Fitting a nanobody to a Streptomyces ricin B lectin domain

How can a binder cover a site where aromatic rings and aliphatic side chains lie among charged groups and exposed backbone? It has to bury the greasy parts without leaving polar groups short of partners. The target is a ricin B lectin domain-containing protein from Streptomyces, and the binder is a nanobody. All structures are computed, and every verdict on binding is a prediction from the modelled interface rather than a measurement.

Target sequence: MLAAVTVPPASAATPPPTAGKYTVRVAHSGKCLGPRDDSTAEGVVIVQQPCDGRPSQKVTLITARGDIPANSFFFRTSTGLCWNVKDNIHHVGVPIIQWPCSRAMNEVFTAYGDHHPWDGYILRTHTTRPKYWNCLHIRDASTADDATLIQHPCNLHGDGILNDTFHLTPA

Starting nanobody: QVQLVESGGGLVRTGGSLRLSCAASGSNIFILETKWYRQAPGLQREWIATINQDGSTKYASSVEGRFTGSRENEETVYLYLNNLEPEDTAVYYCEVYLLGRRRSYWGQGTQVTVSS

Structure prediction before any mutation:
């Protein structure tokens, strides 16, 4: 009797996320994103912290509409604020903060990804730059608590560090 | 599924110009980097141009000054071929790297033929 050789199916492209509620976890550290100190204040930076299911670590993805790429979302916090590229600045290293939702482009993030074993998403910020397009990263690939979510030029080939790769887990 | 299509090739006289197009289609396409290659019959594939993420470009010495690459938008890149010579006759290919995908994609090629 010949044993059947079972070949795993080819990895399917990771579908884009749908609107809904999620915990956002960064791949390199395994930590969850939320406002520093669980603050409800405007202007507070988004940081990584150990995942513990608390409400401040949950965001609602709301479909952004208009002349923008498919799979673009506002990230609304549990207290009704939105993730926001601080002051609409397009430089490298600009932090992401929570801010009153304005539906401006600096509150729009577009999800990209179709890849295993890195089945997370790359999240692009919305700027047109002569030099780069920017994506969300944890600053310096730090694994420490309170390391800040920032924008940084999108990685071309992946560097194996994955501080730019985010898992969206339905919450 | 990602599909990548080169177009814009054709027959042109020496000294003529063509614009090649490299267009990606599929779910959530965003081209970060494009490389152009060409292959004449019986020869090895030759790198000729790179359009980097930051918009900067690099060219092989055989085409520098005559060929210009540029991005049209997130899904489409052009290669402008000027002052074409019979030695430029080849099939031209683009290779692209897409945001969120950890591999490159190739098109089918487009034929450029330069007559004297």

Numbering is sequential along each chain, not by an antibody scheme. Every replacement is made in the nanobody, and each mutant is compared with the working design, the best so far.

What happens with isoleucine in place of Leu32 in CDR1 and glutamate in place of Asp54 in CDR2?

Result: Computed binding goes down, and the starting design stays. Leu32 lies against the target's Leu156, and Asp54 against its Lys131. The replacements preserve chemistry but alter shape, and no reliable pose emerges to show which matters.

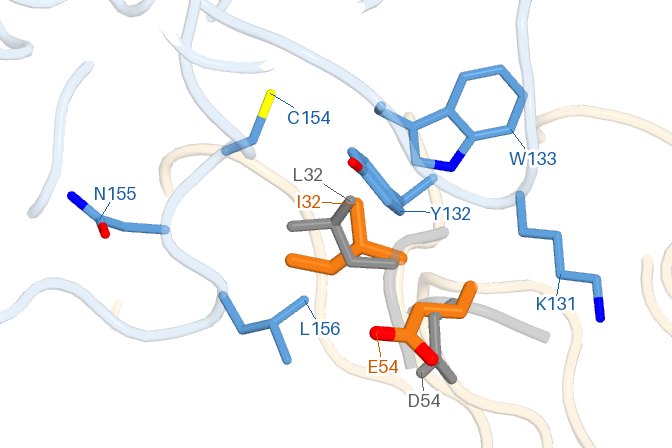
Isoleucine at 32 and glutamate at 54 near the target's Lys131 and Leu156, with old side chains gray, new ones orange and target residues blue. Throughout, dashed lines are the polar contacts of just the one model drawn; the text goes by what most predictions agree on, which may be fewer bonds.

What does methionine in place of Asn28 in CDR1 do?

Result: The modelled interface improves, and this becomes the working design. Asparagine hydrogen-bonds to the target's Asn71 and Ala111 backbone and touches Tyr112. Methionine gives up those bonds but rests against all three residues, plus Pro16 and Gly113. Broader nonpolar contact probably outweighs the loss.

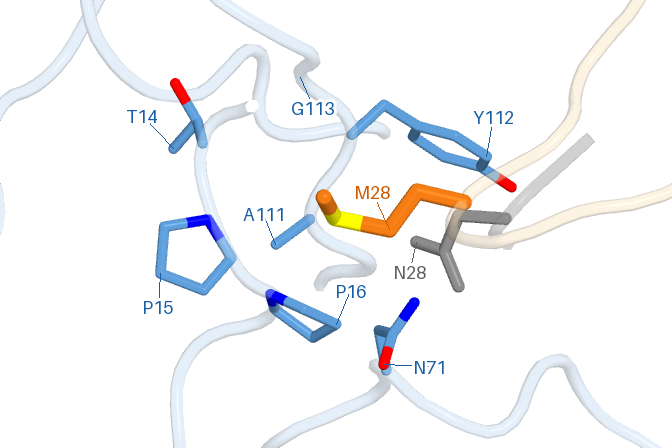
Methionine at 28 with the target's Pro16, Asn71, Ala111 and Tyr112.

How do tyrosine in place of Met28, alanine in place of Ile29 and aspartate in place of CDR2's Asn52 fare?

Result: They are expected to hurt badly. Ile29 only grazes the target's Tyr112, and Asn52 has no lasting contact. A rigid ring may fit less well than flexible methionine, but without a dependable pose the blame cannot be assigned.

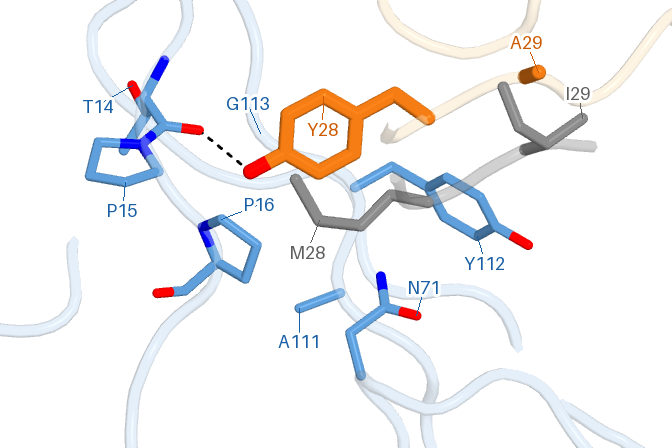
Tyrosine at 28 and alanine at 29 near the target's Pro16, Asn71 and Tyr112.

What about isoleucine in place of Ser27 in CDR1 and tyrosine in place of Arg101 in CDR3?

Result: The modelled interface deteriorates. Ser27 merely brushes the target's Pro16, and Arg101 its Gly113. The mutant's placement is uncertain, and such faint contacts do not explain the decline.

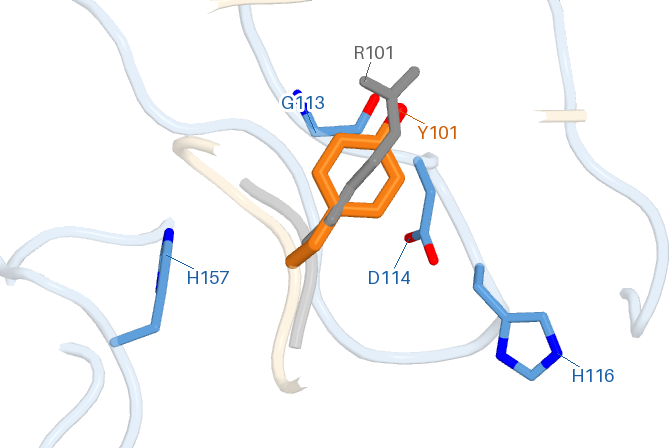
Tyrosine at 101 near the target's Gly113, Asp114 and His116.

What follows from tryptophan in place of Phe30 and aspartate in place of Glu33, both in CDR1?

Result: Computed binding drops sharply, with no convincing pose. Phe30 sits against the target's Tyr112, Arg124 and Trp133, while Glu33 meets its Leu156. The larger ring may crowd its neighbours, or the shorter acid may fall short.

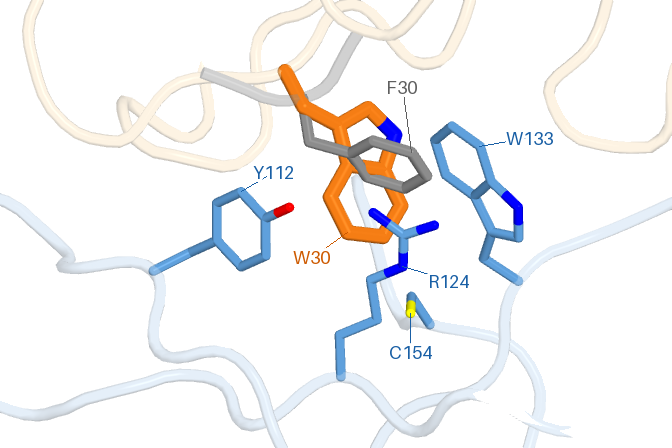
Tryptophan at 30 among the target's Tyr112, Arg124 and Trp133.

What is the effect of alanine in place of Ile29 and tyrosine in place of CDR2's Gln53?

Result: The modelled interface deteriorates greatly, and the pose is unresolved. Gln53 touches the target's Trp133 and hydrogen-bonds to its Cys154 backbone, a bond the replacement could lose. Alanine at 29 also recurs from an earlier losing mutant, so Ile29 may support its own loop.

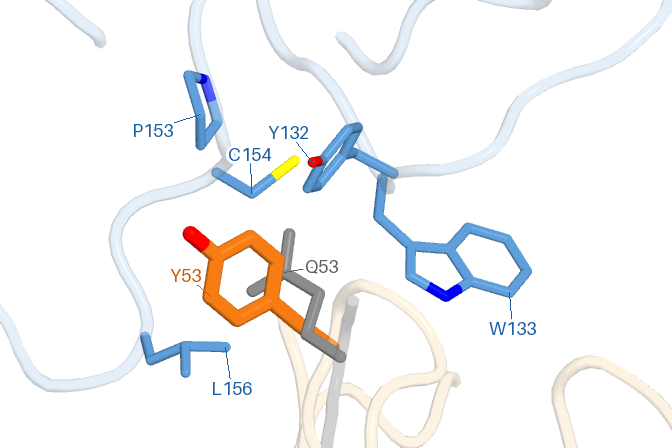
Tyrosine at 53 near the target's Tyr132, Trp133 and Cys154.

How does the design respond to asparagine in place of Met28 and valine in place of Ile29?

Result: The pair is expected to hurt. No trustworthy pose appears, but giving up methionine's contacts around the target's Pro16 and Tyr112 plausibly undoes the earlier gain. Valine's share is unknown.

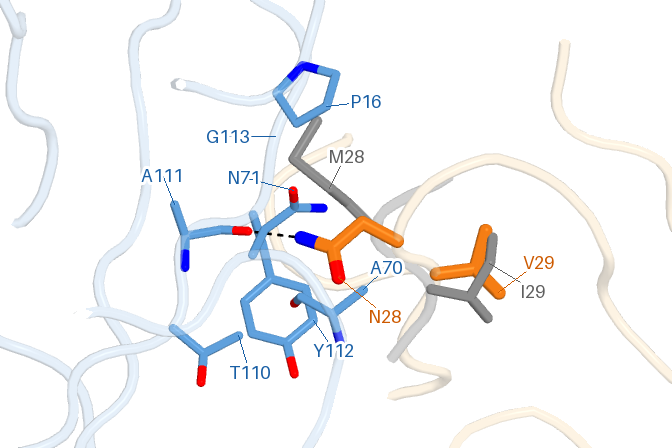
Asparagine at 28 and valine at 29 near the target's Pro16, Asn71 and Tyr112.

What comes of proline in place of Asp54 and isoleucine in place of CDR3's Leu99?

Result: Computed binding goes up greatly, and both enter the working design. Asp54, by now touching only the target's Tyr132, gives way to a ring that meets Pro130, Lys131, Tyr132 and Trp133. Ile99 keeps leucine's contacts with the target's Tyr112, Ile122 and Cys154, trading Cys135 for Arg124. The binder's Leu32 also gains the target's Trp133 and Cys154, and Gln53 gains its Tyr132. Proline may stiffen CDR2 and seat it better, though neither replacement is tested alone.

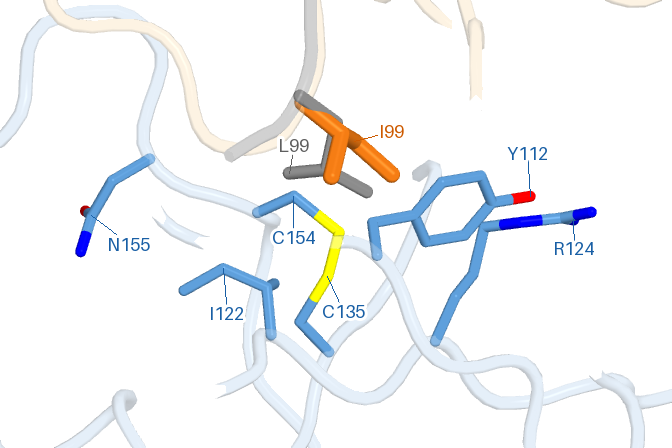
Isoleucine at 99 among the target's Tyr112, Ile122, Arg124 and Cys154.

What happens with tryptophan in place of Leu32 and tyrosine in place of Gln53?

Result: A steep fall in computed binding follows, without a credible pose. Leu32 nestles against the target's Trp133, Cys154 and Leu156, while Gln53 touches its Tyr132 and bonds to the Trp133 backbone. Two large rings may overfill this region.

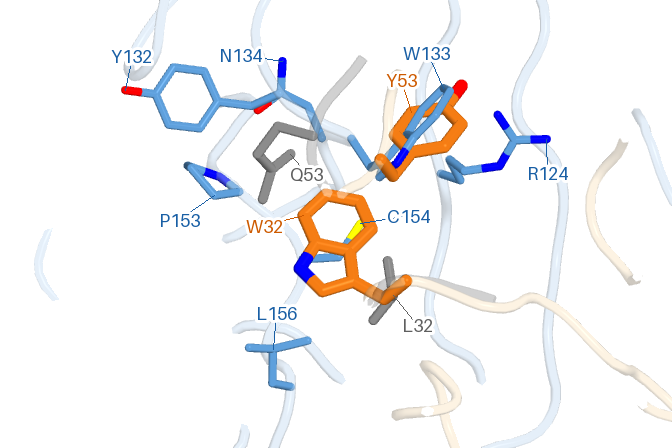
Tryptophan at 32 and tyrosine at 53, overlaid on the earlier design's pose, near the target's Tyr132, Trp133 and Leu156.

What does isoleucine in place of Phe30 do?

Result: This one replacement is expected to hurt severely, and leaves the pose in doubt. Isoleucine is still hydrophobic, but probably cannot match the flat face that phenylalanine offers the target's Tyr112, Arg124 and Trp133.

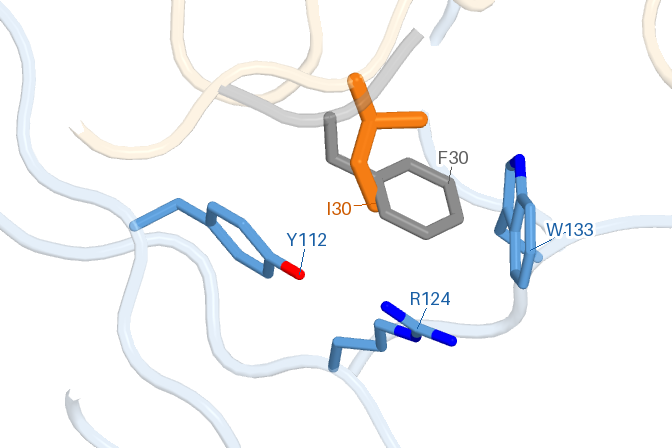
Isoleucine at 30 with the target's Tyr112, Arg124 and Trp133.

How do threonine in place of Pro54, leucine in place of Ile99 and tyrosine in place of CDR3's Arg102 fare?

Result: The modelled interface deteriorates heavily. Of proline's target partners, threonine retains only Tyr132, and the binder's Gln53 loses that same residue. Tyr102 touches the target's His157 and Gly158 but forfeits arginine's salt bridge to Asp114. Leu99 keeps isoleucine's contacts and adds the target's Cys135, so the other two replacements are likelier causes.

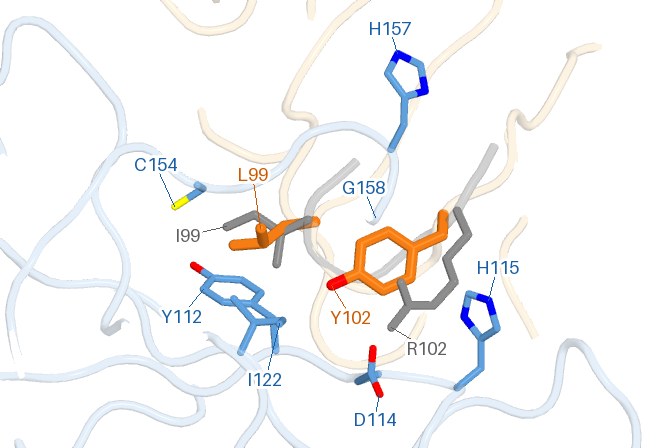
Tyrosine at 102 and leucine at 99 near the target's Tyr112, Asp114 and His157.

What about arginine in place of Phe30?

Result: Computed binding goes down a long way, and the mutant finds no settled position. It swaps a ring suited to the target's Tyr112 and Trp133 for a positive charge that may be repelled by its Arg124.

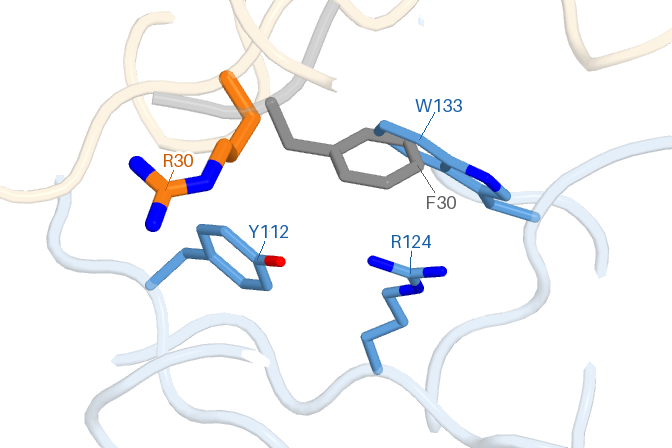
Arginine at 30 with the target's Tyr112, Arg124 and Trp133.

What follows from serine in place of Leu32?

Result: The modelled interface deteriorates. Serine still reaches the target's Leu156, but not Trp133 or Cys154. The binder's Glu33 trades the target's Leu156 for a hydrogen bond to His157, while Pro54 loses the target's Pro130 and Ile99 its Arg124. Leucine's nonpolar bulk appears to help seat all three loops.

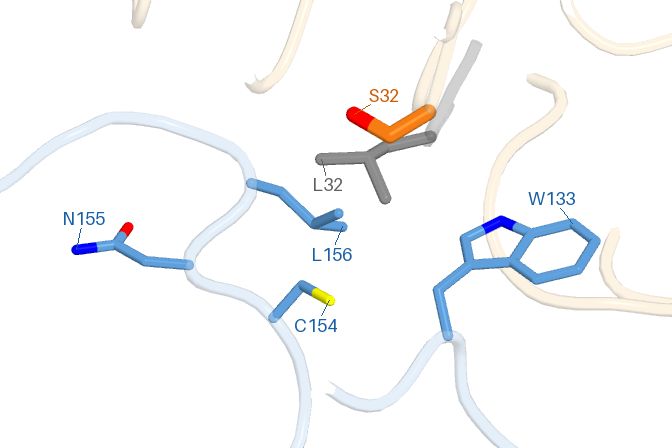
Serine at 32 near the target's Trp133, Cys154 and Leu156.

What is the effect of aspartate in place of Leu32 and leucine in place of Ile99?

Result: Together they are expected to hurt. Like serine, aspartate keeps only the target's Leu156, and Leu99 trades the target's Arg124 for Cys135. The binder's Pro54 slips off the target's Pro130, Lys131 and Tyr132. New hydrogen bonds from the binder's Glu33 and Arg101 apparently cannot repay the lost packing.

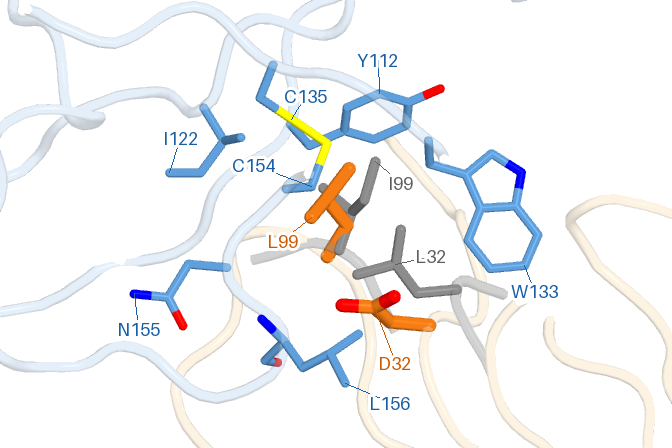
Leucine at 99 and aspartate at 32 near the target's Ile122, Trp133 and Leu156.

What comes of serine in place of Asn52, tyrosine in place of Gln53 and tyrosine in place of Arg101?

Result: Computed binding goes up, and the working design takes all three. Where Asn52 only skims the target's Trp133, Ser52 hydrogen-bonds to it through its own backbone. Tyr53 keeps the target's Tyr132 but drops glutamine's hydrogen bond. Tyr101, like arginine, touches and hydrogen-bonds to the target's His115. The binder's Arg102 gains the target's His157 and a backbone bond with Gly158, while Pro54 loses its contact with Lys131. Both tyrosines appeared in losing mutants, so a combination's outcome need not apply to each member.

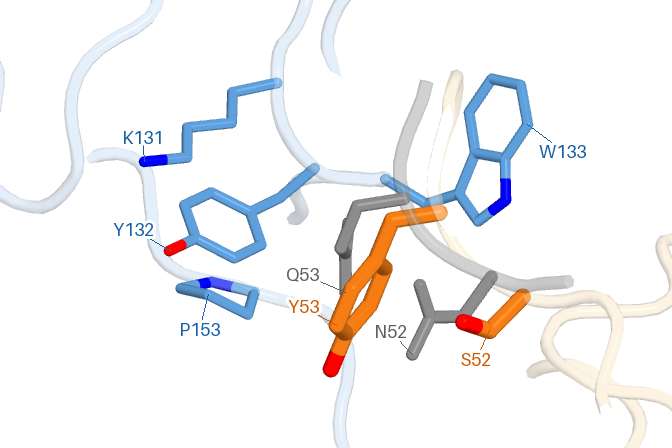
Tyrosine at 53 and serine at 52 beside the target's Tyr132 and Trp133.

How do tyrosine in place of Ser52, leucine in place of CDR3's Tyr97 and tryptophan in place of Ile99 fare?

Result: They are expected to hurt greatly, and no firm pose is found. Tyr97 covers the target's Leu156 and His157, and Ile99 fits among its Tyr112, Ile122, Arg124, Cys135 and Cys154. Tryptophan may be too large there, as tyrosine may be at 52, but the effects cannot be separated.

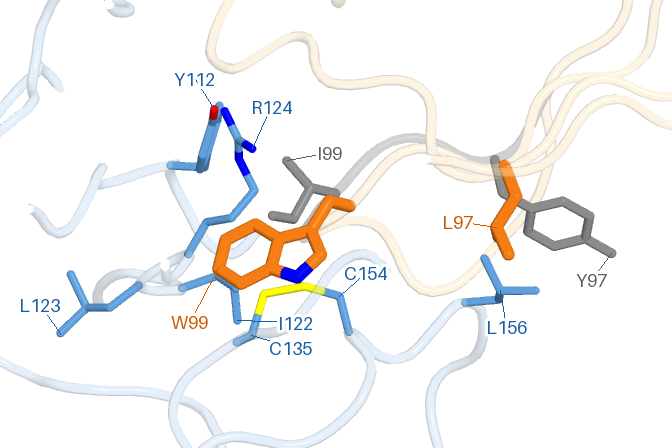
Tryptophan at 99 and leucine at 97, overlaid on the earlier design's pose, near the target's Tyr112, Ile122 and Leu156.

What does isoleucine in place of Ser52 do?

Result: The modelled interface deteriorates sharply. Isoleucine makes no lasting contact, and the backbone bond to the target's Trp133 disappears. The binder's Pro54, Glu74 and Arg102 lose the target's Pro130, Pro69 and His157, respectively. A bulky, branched side chain probably shifts CDR2.

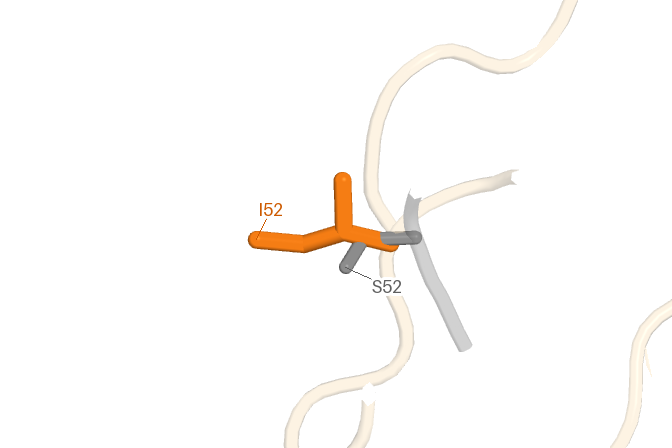
Isoleucine at 52, with no target residue close enough to be drawn.

The best design therefore carries Met28, Ser52, Tyr53, Pro54, Ile99 and Tyr101, and is predicted to bind far better than the start, with a confidently modelled interface.

Final nanobody: QVQLVESGGGLVRTGGSLRLSCAASGSMIFILETKWYRQAPGLQREWIATISYPGSTKYASSVEGRFTGSRENEETVYLYLNNLEPEDTAVYYCEVYLIGYRRSYWGQGTQVTVSS

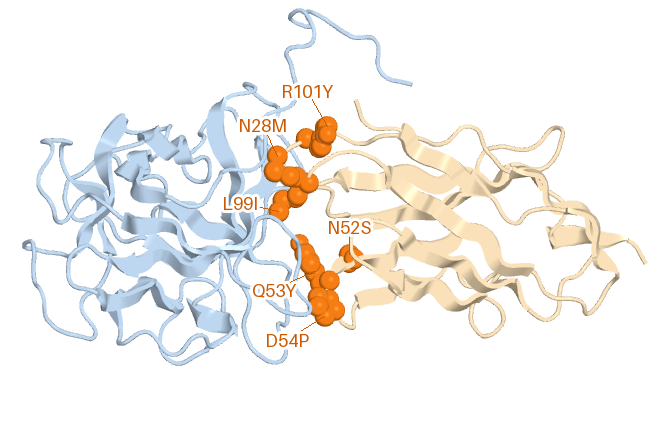
The final complex, with the target pale blue, the binder pale orange and side chains that differ from the start as orange spheres.

For this target, the predictions favor a closely fitted nonpolar centre. The binder's Phe30 offers a ring to the target's Tyr112, Arg124 and Trp133, Leu32 fills the space by its Cys154 and Leu156, and flexible Met28 reaches its Pro16. In CDR2 they favor a small residue at 52 whose backbone can bond to the target's Trp133. Proline at 54 and a medium aliphatic side chain at 99 also look suitable, though their support comes from combined replacements.

Around that centre, the binder's Tyr53, Tyr97 and Tyr101 meet the target's Tyr132, His157 and His115, respectively. Framework Glu74 pairs with the target's Arg124, and the binder's Arg102 with its Asp114 and Asp164, although none of these five positions is tested alone. The predictions argue against isoleucine or arginine at 30, small polar residues at 32 and bulk at 52, and more tentatively against tryptophan at 30, 32 or 99.